# Mutating a nanobody against a CIP111-like protein

The surface this nanobody covers is made mostly of strands, with adjoining loops and a bit of helix near the start of the target chain. A phenylalanine, valines and a leucine give it hydrophobic character, while an arginine, a glutamate and exposed backbone offer polar partners. The target is a CIP111-like protein from the plant group Pentapetalae, and the sequence may represent just one domain.

Target sequence: MASRASVELHTLIYFRNQPIDTEARIVKIRSNGFIVFVPKYGIEGPVYLTTRAEKGSGEWRVDEQQQKIIKMDNNSLSYSVLQAVRIHMEVVERQPNRPKLQLTLIT

Starting nanobody (VHH): QVQLVESGGGLVQAGGSLRLSCAASGFTVSSRNMYWYRQAPGKEREWVAAIYAYDGSTEYADSVKGRFTISRDNAKNTVYLQMNSLKPEDTAVYYCYVYIGGPYWGQGTQVTVSA

Predicted structure:
Amino acid sequence: MASRASVELHTLIYFRNQPIDTEARIVKIRSNGFIVFVPKYGIEGPVYLTTRAEKGSGEWRVDEQQQKIIKMDNNSLSYSVLQAVRIHMEVVERQPNRPKLQLTLIT
Amino acid sequence: QVQLVESGGGLVQAGGSLRLSCAASGFTVSSRNMYWYRQAPGKEREWVAAIYAYDGSTEYADSVKGRFTISRDNAKNTVYLQMNSLKPEDTAVYYCYVYIGGPYWGQGTQVTVSA
């Protein structure tokens, strides 16, 4: 059995230089986005709907009873638990020597 | 430590049934999404079924819908895969799976469906 550190390294190596678009299922709503499950690769991970550069530009509200996150503008948009979405997967390194797998919503 | 131990695989004739078990330790099965995967010889591993912690709802790959049922027994900390109307193309090693900060796989159990 591989150690936890070894398992994380194998994931980063697999996706290094292989950005992939794939289907995923929302499994948990968060205040800043949601967690998805990616069946093809067996990965759960966060998807963020807000960016640090966009503070206050797009407003998302969480409806915990209906388990959705709602963008309030002239054309309302929402994402719900168990909804299928498409995501972009790629390895990024925003801090030196700290690569990580990033999941981004494809709209 | 997170551990998953599958059992219940074997040889069965087409049209038959088999129930797989996945005994979990190191976490509570009701608190995590639990999944079954399978891998046939020469093929990529494929997702088969999910049971979601949020509401206990289930989801299945198209190839097994209506024939397979995932369930859990929280008292035994065990996840099951009931496989009915088995076909030769269901022949594979079946794996229980959970993602807790990283992937955790069981060692797998062989299911062989003969004509």

Residues are numbered sequentially along each chain, not by an antibody scheme. All structures and binding effects described here are predicted, and none is measured.

The nanobody starts out using all three of its binding loops, CDR1 to CDR3, along with framework residues Tyr37 and Trp47, which meet the target around its Phe37, Pro39 and Gly42. Each design mutates the best nanobody so far, called the parent, and is compared with it.

Design 1. Pro103Val replaces a CDR3 proline that rests against the target's Val7. The design comes out far behind in the prediction, with no reliable placement on the target. Valine is also small and hydrophobic, so the contact alone does not explain the loss. Its branched shape may fit this part of the loop poorly.

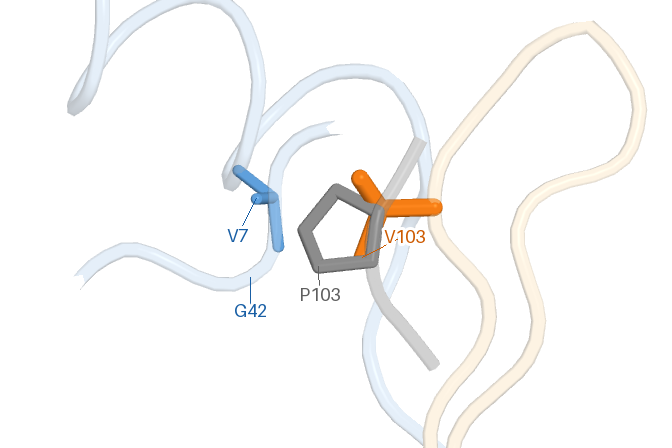
Pro103Val near target Val7 and Gly42, with the old side chain in gray, the new one in orange and target residues in blue. Only one of the repeated predictions is pictured each time, with dashes for its possible hydrogen bonds; the text follows the consensus of the predictions, so the two can differ.

Design 2. Arg32Tyr + Tyr54Phe + Asp55Thr changes CDR1 and CDR2. Arg32 has no lasting contact, Tyr54 lies against target Gln67 and Val81, and Asp55 grazes target Leu82. The result is a poorer predicted binder whose position is uncertain. Losing the Tyr54 hydroxyl might matter, but the three mutations cannot be separated.

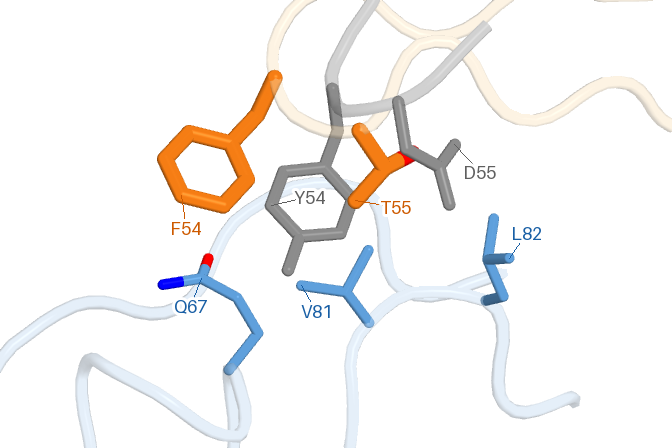
Tyr54Phe and Asp55Thr with target Gln67, Val81 and Leu82.

Design 3. Tyr35Arg + Tyr52Ile + Tyr97Phe alters a tyrosine in each loop. Tyr35 touches target Phe37 and hydrogen-bonds to Glu44, Tyr52 covers target Val27 and Leu82, and Tyr97 sits against target Gly42, bonding to its backbone. The modelled interaction gets much weaker, and no dependable complex emerges. Phenylalanine cannot make that backbone bond and isoleucine offers less surface than a ring, though any of the three could be responsible.

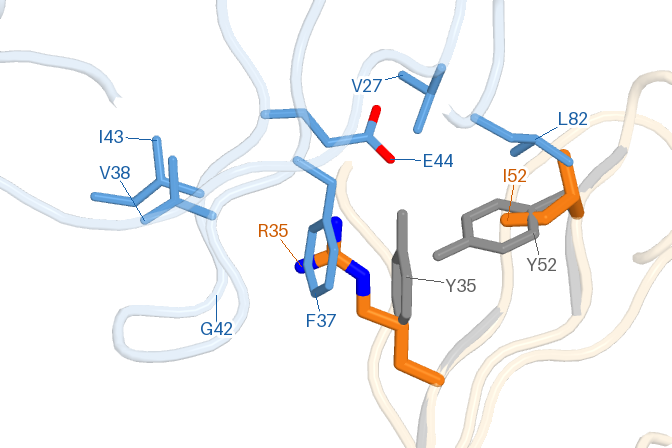
Tyr35Arg and Tyr52Ile, overlaid on the parent's pose, with target Val27, Phe37, Glu44 and Leu82.

Design 4. Tyr35Val + Pro103Leu puts aliphatic side chains in place of the tyrosine facing target Phe37 and Glu44 and the proline beside target Val7. This is a large predicted loss, and the binding mode is unresolved. Together with design 1, it hints that position 103 dislikes branched hydrophobic residues, although Val35 may share the blame.

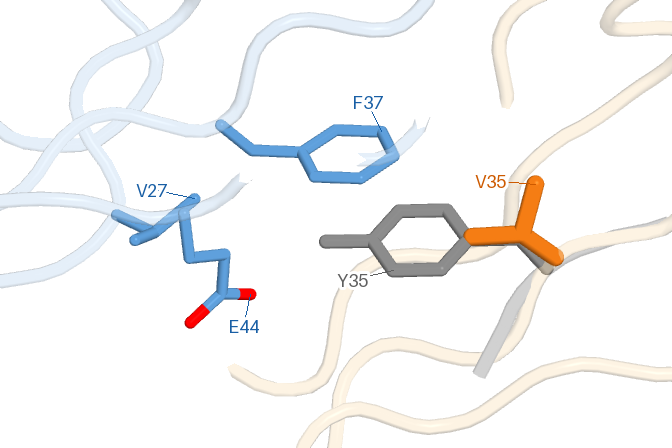
Tyr35Val with target Val27, Phe37 and Glu44.

Design 5. Asn33Asp + Tyr104Leu changes a CDR1 residue that hydrogen-bonds to target Glu44 and a CDR3 residue that only brushes target Arg4. The design falls far behind in the prediction and cannot be placed with confidence. Aspartate is the likelier culprit, since it swaps a hydrogen-bond donor for a negative charge next to a glutamate.

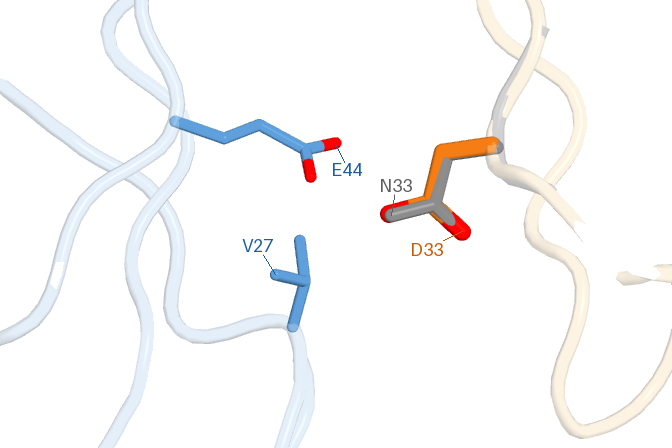
Asn33Asp, overlaid on the parent's pose, with target Val27 and Glu44.

Design 6. Tyr99Arg replaces the CDR3 ring that lies across target Ile43 and Glu44. The modelled interaction becomes much weaker, leaving no trustworthy structure. Arginine might seem a natural partner for glutamate, but the result suggests that a flat, uncharged ring against these residues is worth more than a possible salt bridge.

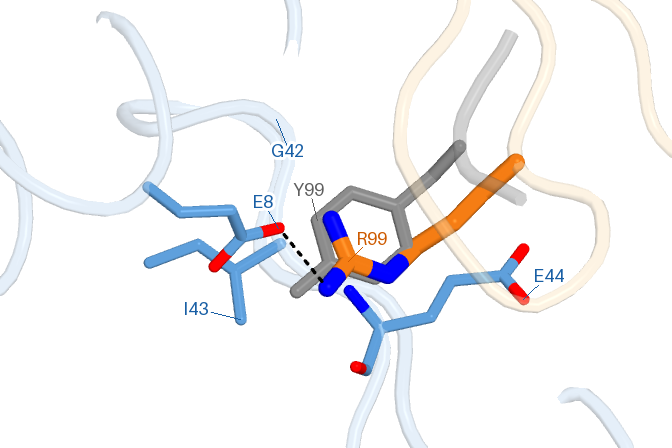
Tyr99Arg with target Glu8, Gly42, Ile43 and Glu44.

Design 7. Tyr35Ser removes the CDR1 ring that touches target Phe37 and hydrogen-bonds to Glu44. The design comes out ahead in the prediction and becomes the parent. Ser35 makes only glancing contact with Phe37, and the bond is gone, so its contacts do not explain the gain. Perhaps a small polar residue relieves crowding and lets its neighbors settle against the target.

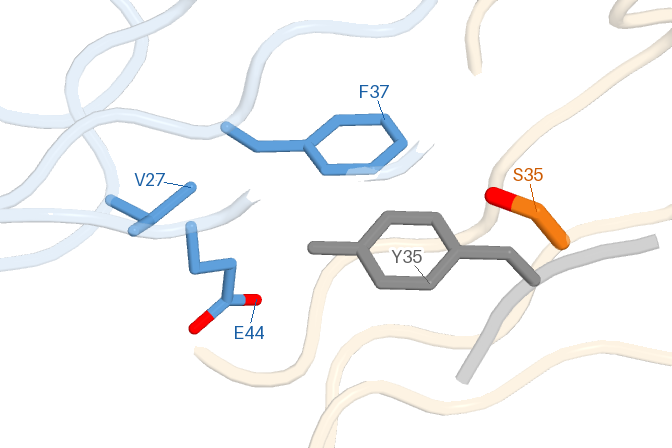
Tyr35Ser with target Val27, Phe37 and Glu44.

Design 8. Asp55Tyr changes the CDR2 residue at the fringe of target Leu82. It yields a better predicted binder and is carried forward. Tyr55 finds no consistent partner on the target, but framework Trp47 picks up the contact with target Phe37 that it had in the starting design. The benefit seems indirect, possibly through a small shift in how the nanobody sits.

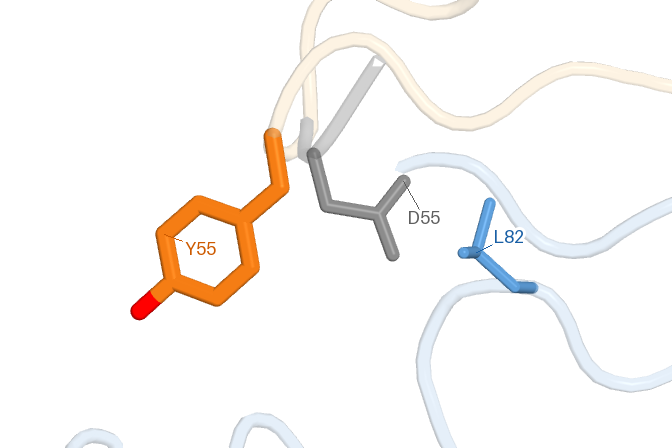
Asp55Tyr with target Leu82.

Design 9. Pro103Gln + Tyr104Gln changes the CDR3 proline against target Val7 and its neighbor, which in this parent touches and hydrogen-bonds to target Arg4. The modelled interaction gets stronger, and both mutations stay. Gln104 lets go of the target, while Gln103 hydrogen-bonds to the backbone of target Tyr41 and Gly42. Those bonds are a plausible source of the gain, and valine or leucine could not supply them, but neither glutamine is tested alone.

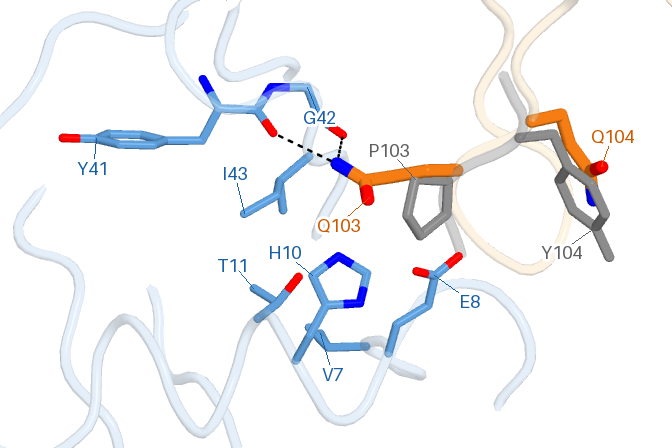
Pro103Gln and Tyr104Gln with target Val7, Glu8, Tyr41 and Gly42.

Design 10. Tyr99Arg is tried on the updated parent, where Tyr99 covers target Ile43 and Glu44 and also bonds to the Glu44 backbone. It is again a large predicted loss with no settled position on the target. The same result in two backgrounds strengthens the inference that a flexible, charged side chain cannot stand in for this ring.

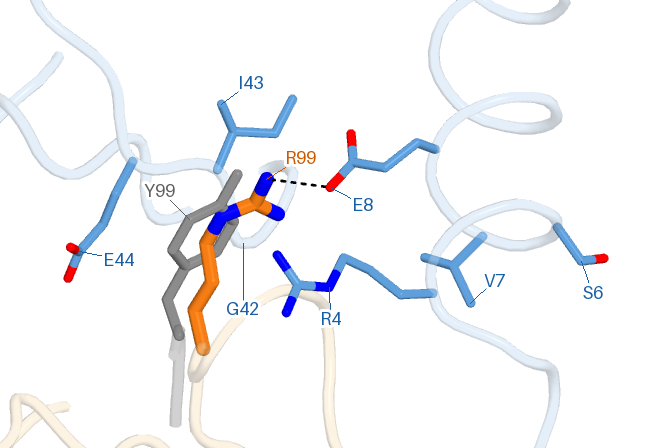
Tyr99Arg with target Val7, Glu8, Ile43 and Glu44.

Design 11. Ser57Thr + Tyr97Trp + Tyr99Phe makes three conservative swaps. Ser57 in CDR2 just reaches target Leu82, Tyr97 touches and hydrogen-bonds to target Gly42, and Tyr99 covers target Ile43 and Glu44 with a bond to the latter's backbone. The combination comes out ahead in the prediction and is the new parent. Thr57 now sits against Leu82. Trp97 keeps the Gly42 backbone bond while extending to target Phe37 and Glu44, and Phe99 keeps the ring contacts without the hydrogen bond. Fuller packing probably explains the gain, though no single mutation can take the credit.

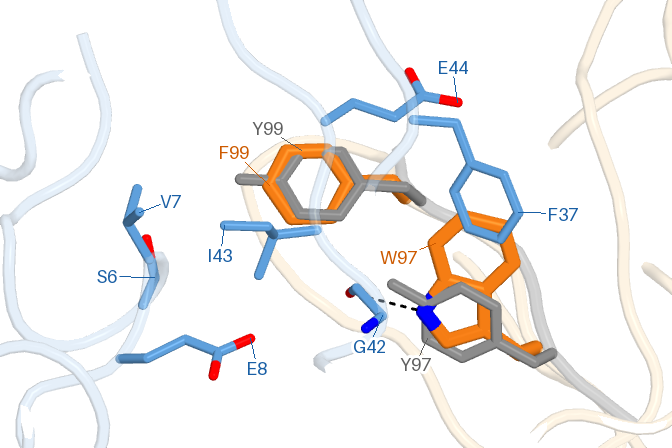
Tyr99Phe and Tyr97Trp with target Phe37, Gly42, Ile43 and Glu44.

Design 12. Tyr54Phe + Trp97Tyr + Phe99Tyr trims the ring that now meets target Gln67, Val81 and Leu82, and restores tyrosines at the CDR3 positions covering target Phe37 and Gly42 to Glu44. This is a poorer predicted binder. Phe54 keeps the same partners and Tyr99 regains its backbone bond, but Tyr97 no longer reaches Glu44. That fits a benefit from the larger tryptophan, although the other mutations may contribute to the loss.

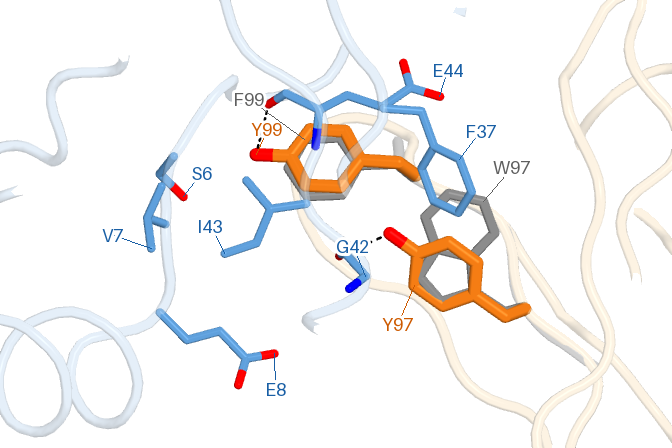
Trp97Tyr and Phe99Tyr with target Phe37, Gly42, Ile43 and Glu44.

Design 13. Tyr52Ser shrinks a CDR2 residue that spans target Val27, Phe37 and Leu82. The modelled interaction gets far weaker, and the nanobody has no well-defined position. Serine probably leaves this hydrophobic patch uncovered. The same substitution is a predicted gain at position 35, so a ring's value depends on where it sits.

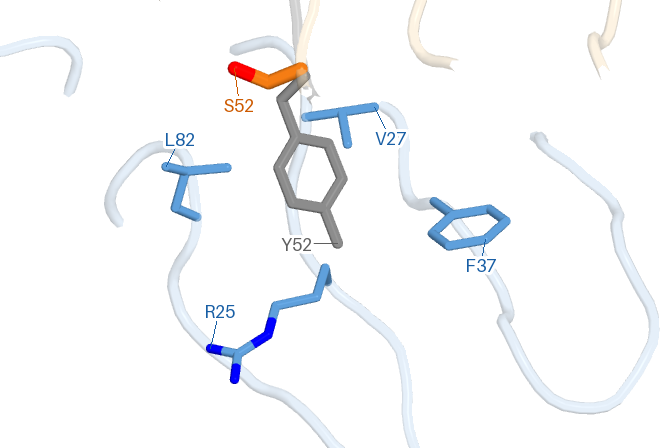
Tyr52Ser, overlaid on the parent's pose, with target Arg25, Val27, Phe37 and Leu82.

Design 14. Asn33Ile + Thr57Ile + Phe99Trp adds hydrophobic bulk. Asn33 now touches target Val27 as well as bonding to Glu44, Thr57 meets target Leu82, and Phe99 covers target Ile43 and Glu44. A large predicted loss follows, without a credible complex. Isoleucine cannot donate the bond to Glu44, and the larger residues at 57 and 99 may also crowd the interface.

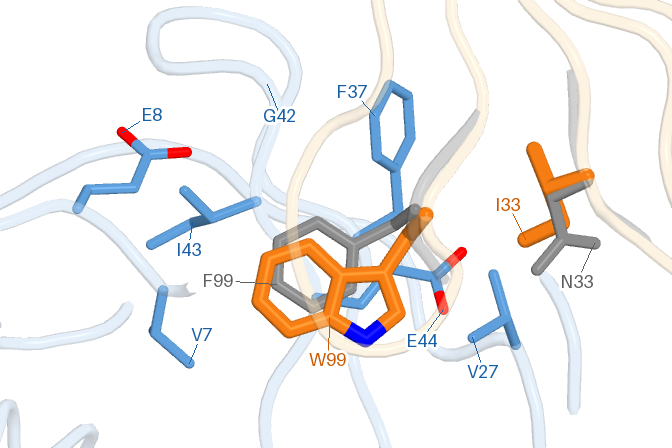
Phe99Trp and Asn33Ile, overlaid on the parent's pose, with target Val27, Ile43 and Glu44.

Design 15. Tyr54Trp enlarges the CDR2 ring lying against target Gln67, Val81 and Leu82. The design is about level with the parent in the prediction, so Tyr54 stays. Tryptophan touches the same residues, suggesting that this site has room for a bigger ring but little more to offer it.

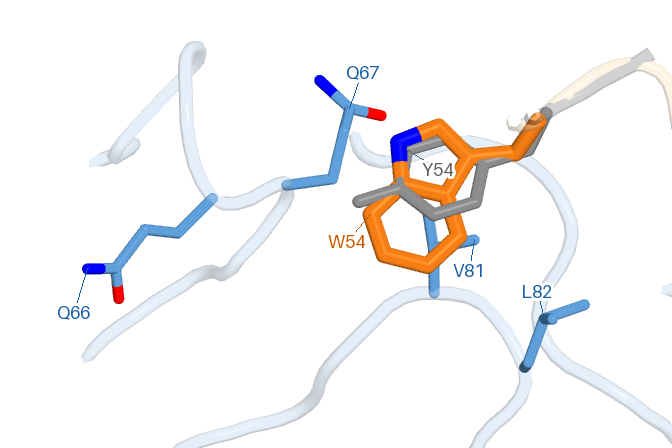
Tyr54Trp with target Gln66, Gln67, Val81 and Leu82.

Design 16. Asn33Gly removes the side chain that touches target Val27 and hydrogen-bonds to Glu44. The result is a much poorer predicted binder with no reliable placement. This single mutation points directly to Asn33, probably because of its lost contacts, though glycine may also loosen CDR1.

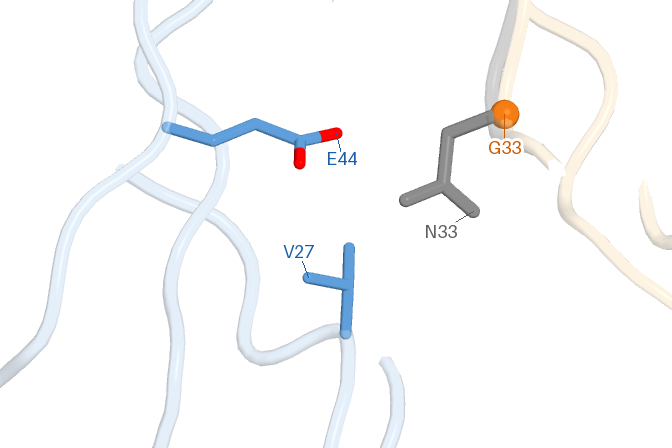
Asn33Gly, overlaid on the parent's pose, with target Val27 and Glu44.

Design 17. Asn33Trp + Glu59Tyr + Trp97Thr changes the asparagine bonded to target Glu44, the CDR2 glutamate that forms a salt bridge with target Arg25, and the tryptophan against target Phe37, Gly42 and Glu44. The design lands far behind in the prediction, and its orientation is uncertain. Tyrosine cannot form the salt bridge, threonine covers far less surface, and tryptophan may be too large at 33. Any of these could account for the loss.

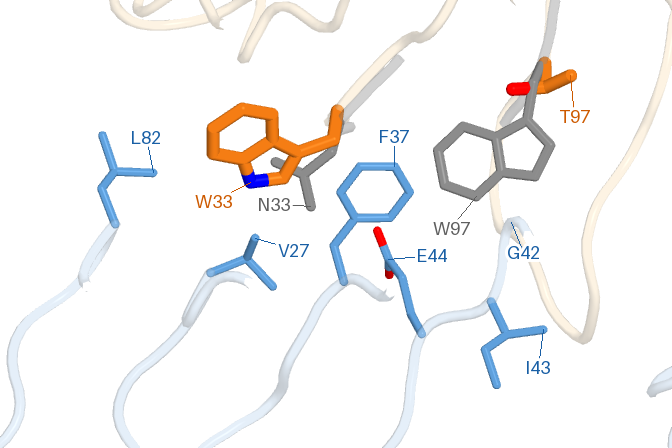
Asn33Trp and Trp97Thr, overlaid on the parent's pose, with target Val27, Phe37, Gly42 and Glu44.

Design 18. Asn33Asp + Ser35Arg puts opposite charges in CDR1, where Asn33 meets target Val27 and Glu44 and Ser35 skims target Phe37. The modelled interaction is much weaker, with no convincing bound arrangement. Asp33 may repel Glu44, and Arg35 returns bulk to a position where serine is favored. Neither mutation is tested alone.

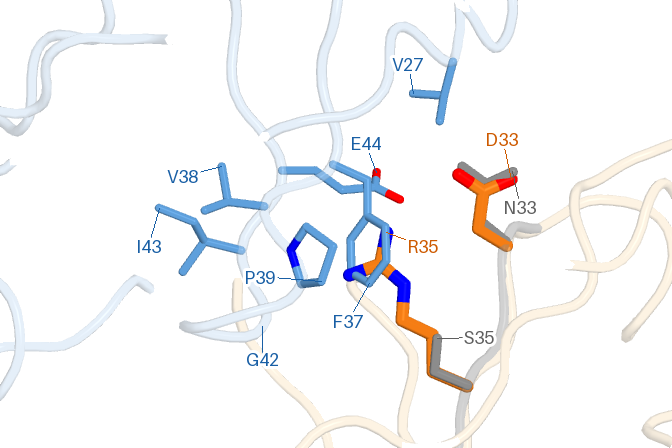
Asn33Asp and Ser35Arg, overlaid on the parent's pose, with target Val27, Phe37 and Glu44.

Design 19. Tyr52Arg + Tyr54Arg + Thr57Val changes three CDR2 residues around target Leu82, with Tyr52 also touching target Val27 and Phe37, and Tyr54 reaching target Gln67 and Val81. It is a large predicted loss, and the complex is poorly defined. Two positive charges probably suit this mostly hydrophobic patch badly, especially near target Arg25, though a role for Val57 cannot be excluded.

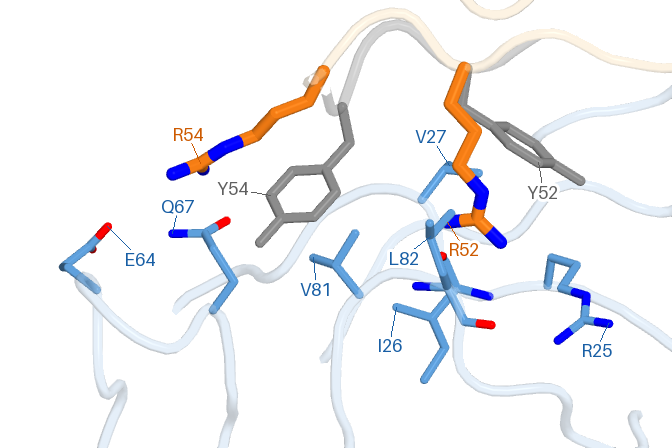
Tyr52Arg and Tyr54Arg, overlaid on the parent's pose, with target Arg25, Val27, Val81 and Leu82.

The best nanobody overall is design 11, which carries Tyr35Ser + Asp55Tyr + Ser57Thr + Tyr97Trp + Tyr99Phe + Pro103Gln + Tyr104Gln. It is a far better predicted binder than the starting design, and its interface is modelled with confidence.

Final sequence: QVQLVESGGGLVQAGGSLRLSCAASGFTVSSRNMSWYRQAPGKEREWVAAIYAYYGTTEYADSVKGRFTISRDNAKNTVYLQMNSLKPEDTAVYYCWVFIGGQQWGQGTQVTVSA

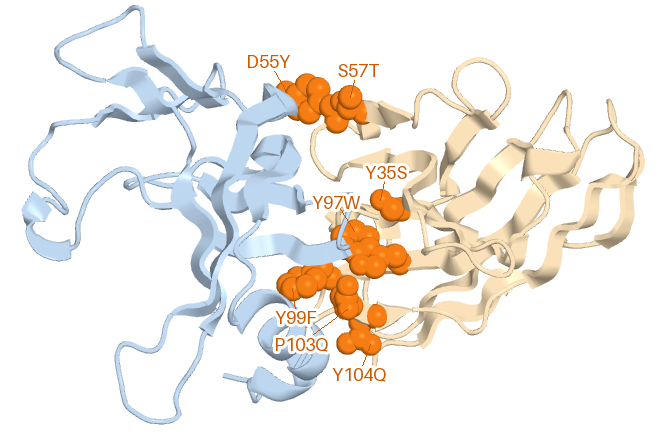
The whole final complex, with the target in pale blue, the nanobody in pale orange and side chains that differ from the start as orange spheres.

On this target, the predictions favor aromatic cover for two neighboring areas. Binder Tyr52 spans the hydrophobic patch of target Val27, Phe37 and Leu82, flanked by Thr57 and by tyrosine or tryptophan at 54. Binder Trp97 and Phe99 cover the target stretch from Gly42 to Glu44. Framework Tyr37 and Trp47, never mutated here, remain against target Pro39, with Trp47 also meeting Phe37.

Around these rings, the favored design matches polar groups to specific partners. Binder Asn33 bonds to target Glu44, and binder Glu59 pairs with target Arg25, though Glu59 is never varied alone. Binder Tyr37, Trp97 and Gln103 all hydrogen-bond to the target backbone between Pro39 and Gly42. Position 35 does best with a small serine, while Tyr55 and Gln104 need no steady contact of their own.

The predictions argue most directly against arginine at binder position 99, serine at 52, glycine at 33 and valine at 103. Evidence from combined mutations also counsels against other replacements for Asn33, and against arginine at 35, 52 or 54, where an aromatic surface or a small neutral residue appears to suit the target better than a long, charged side chain.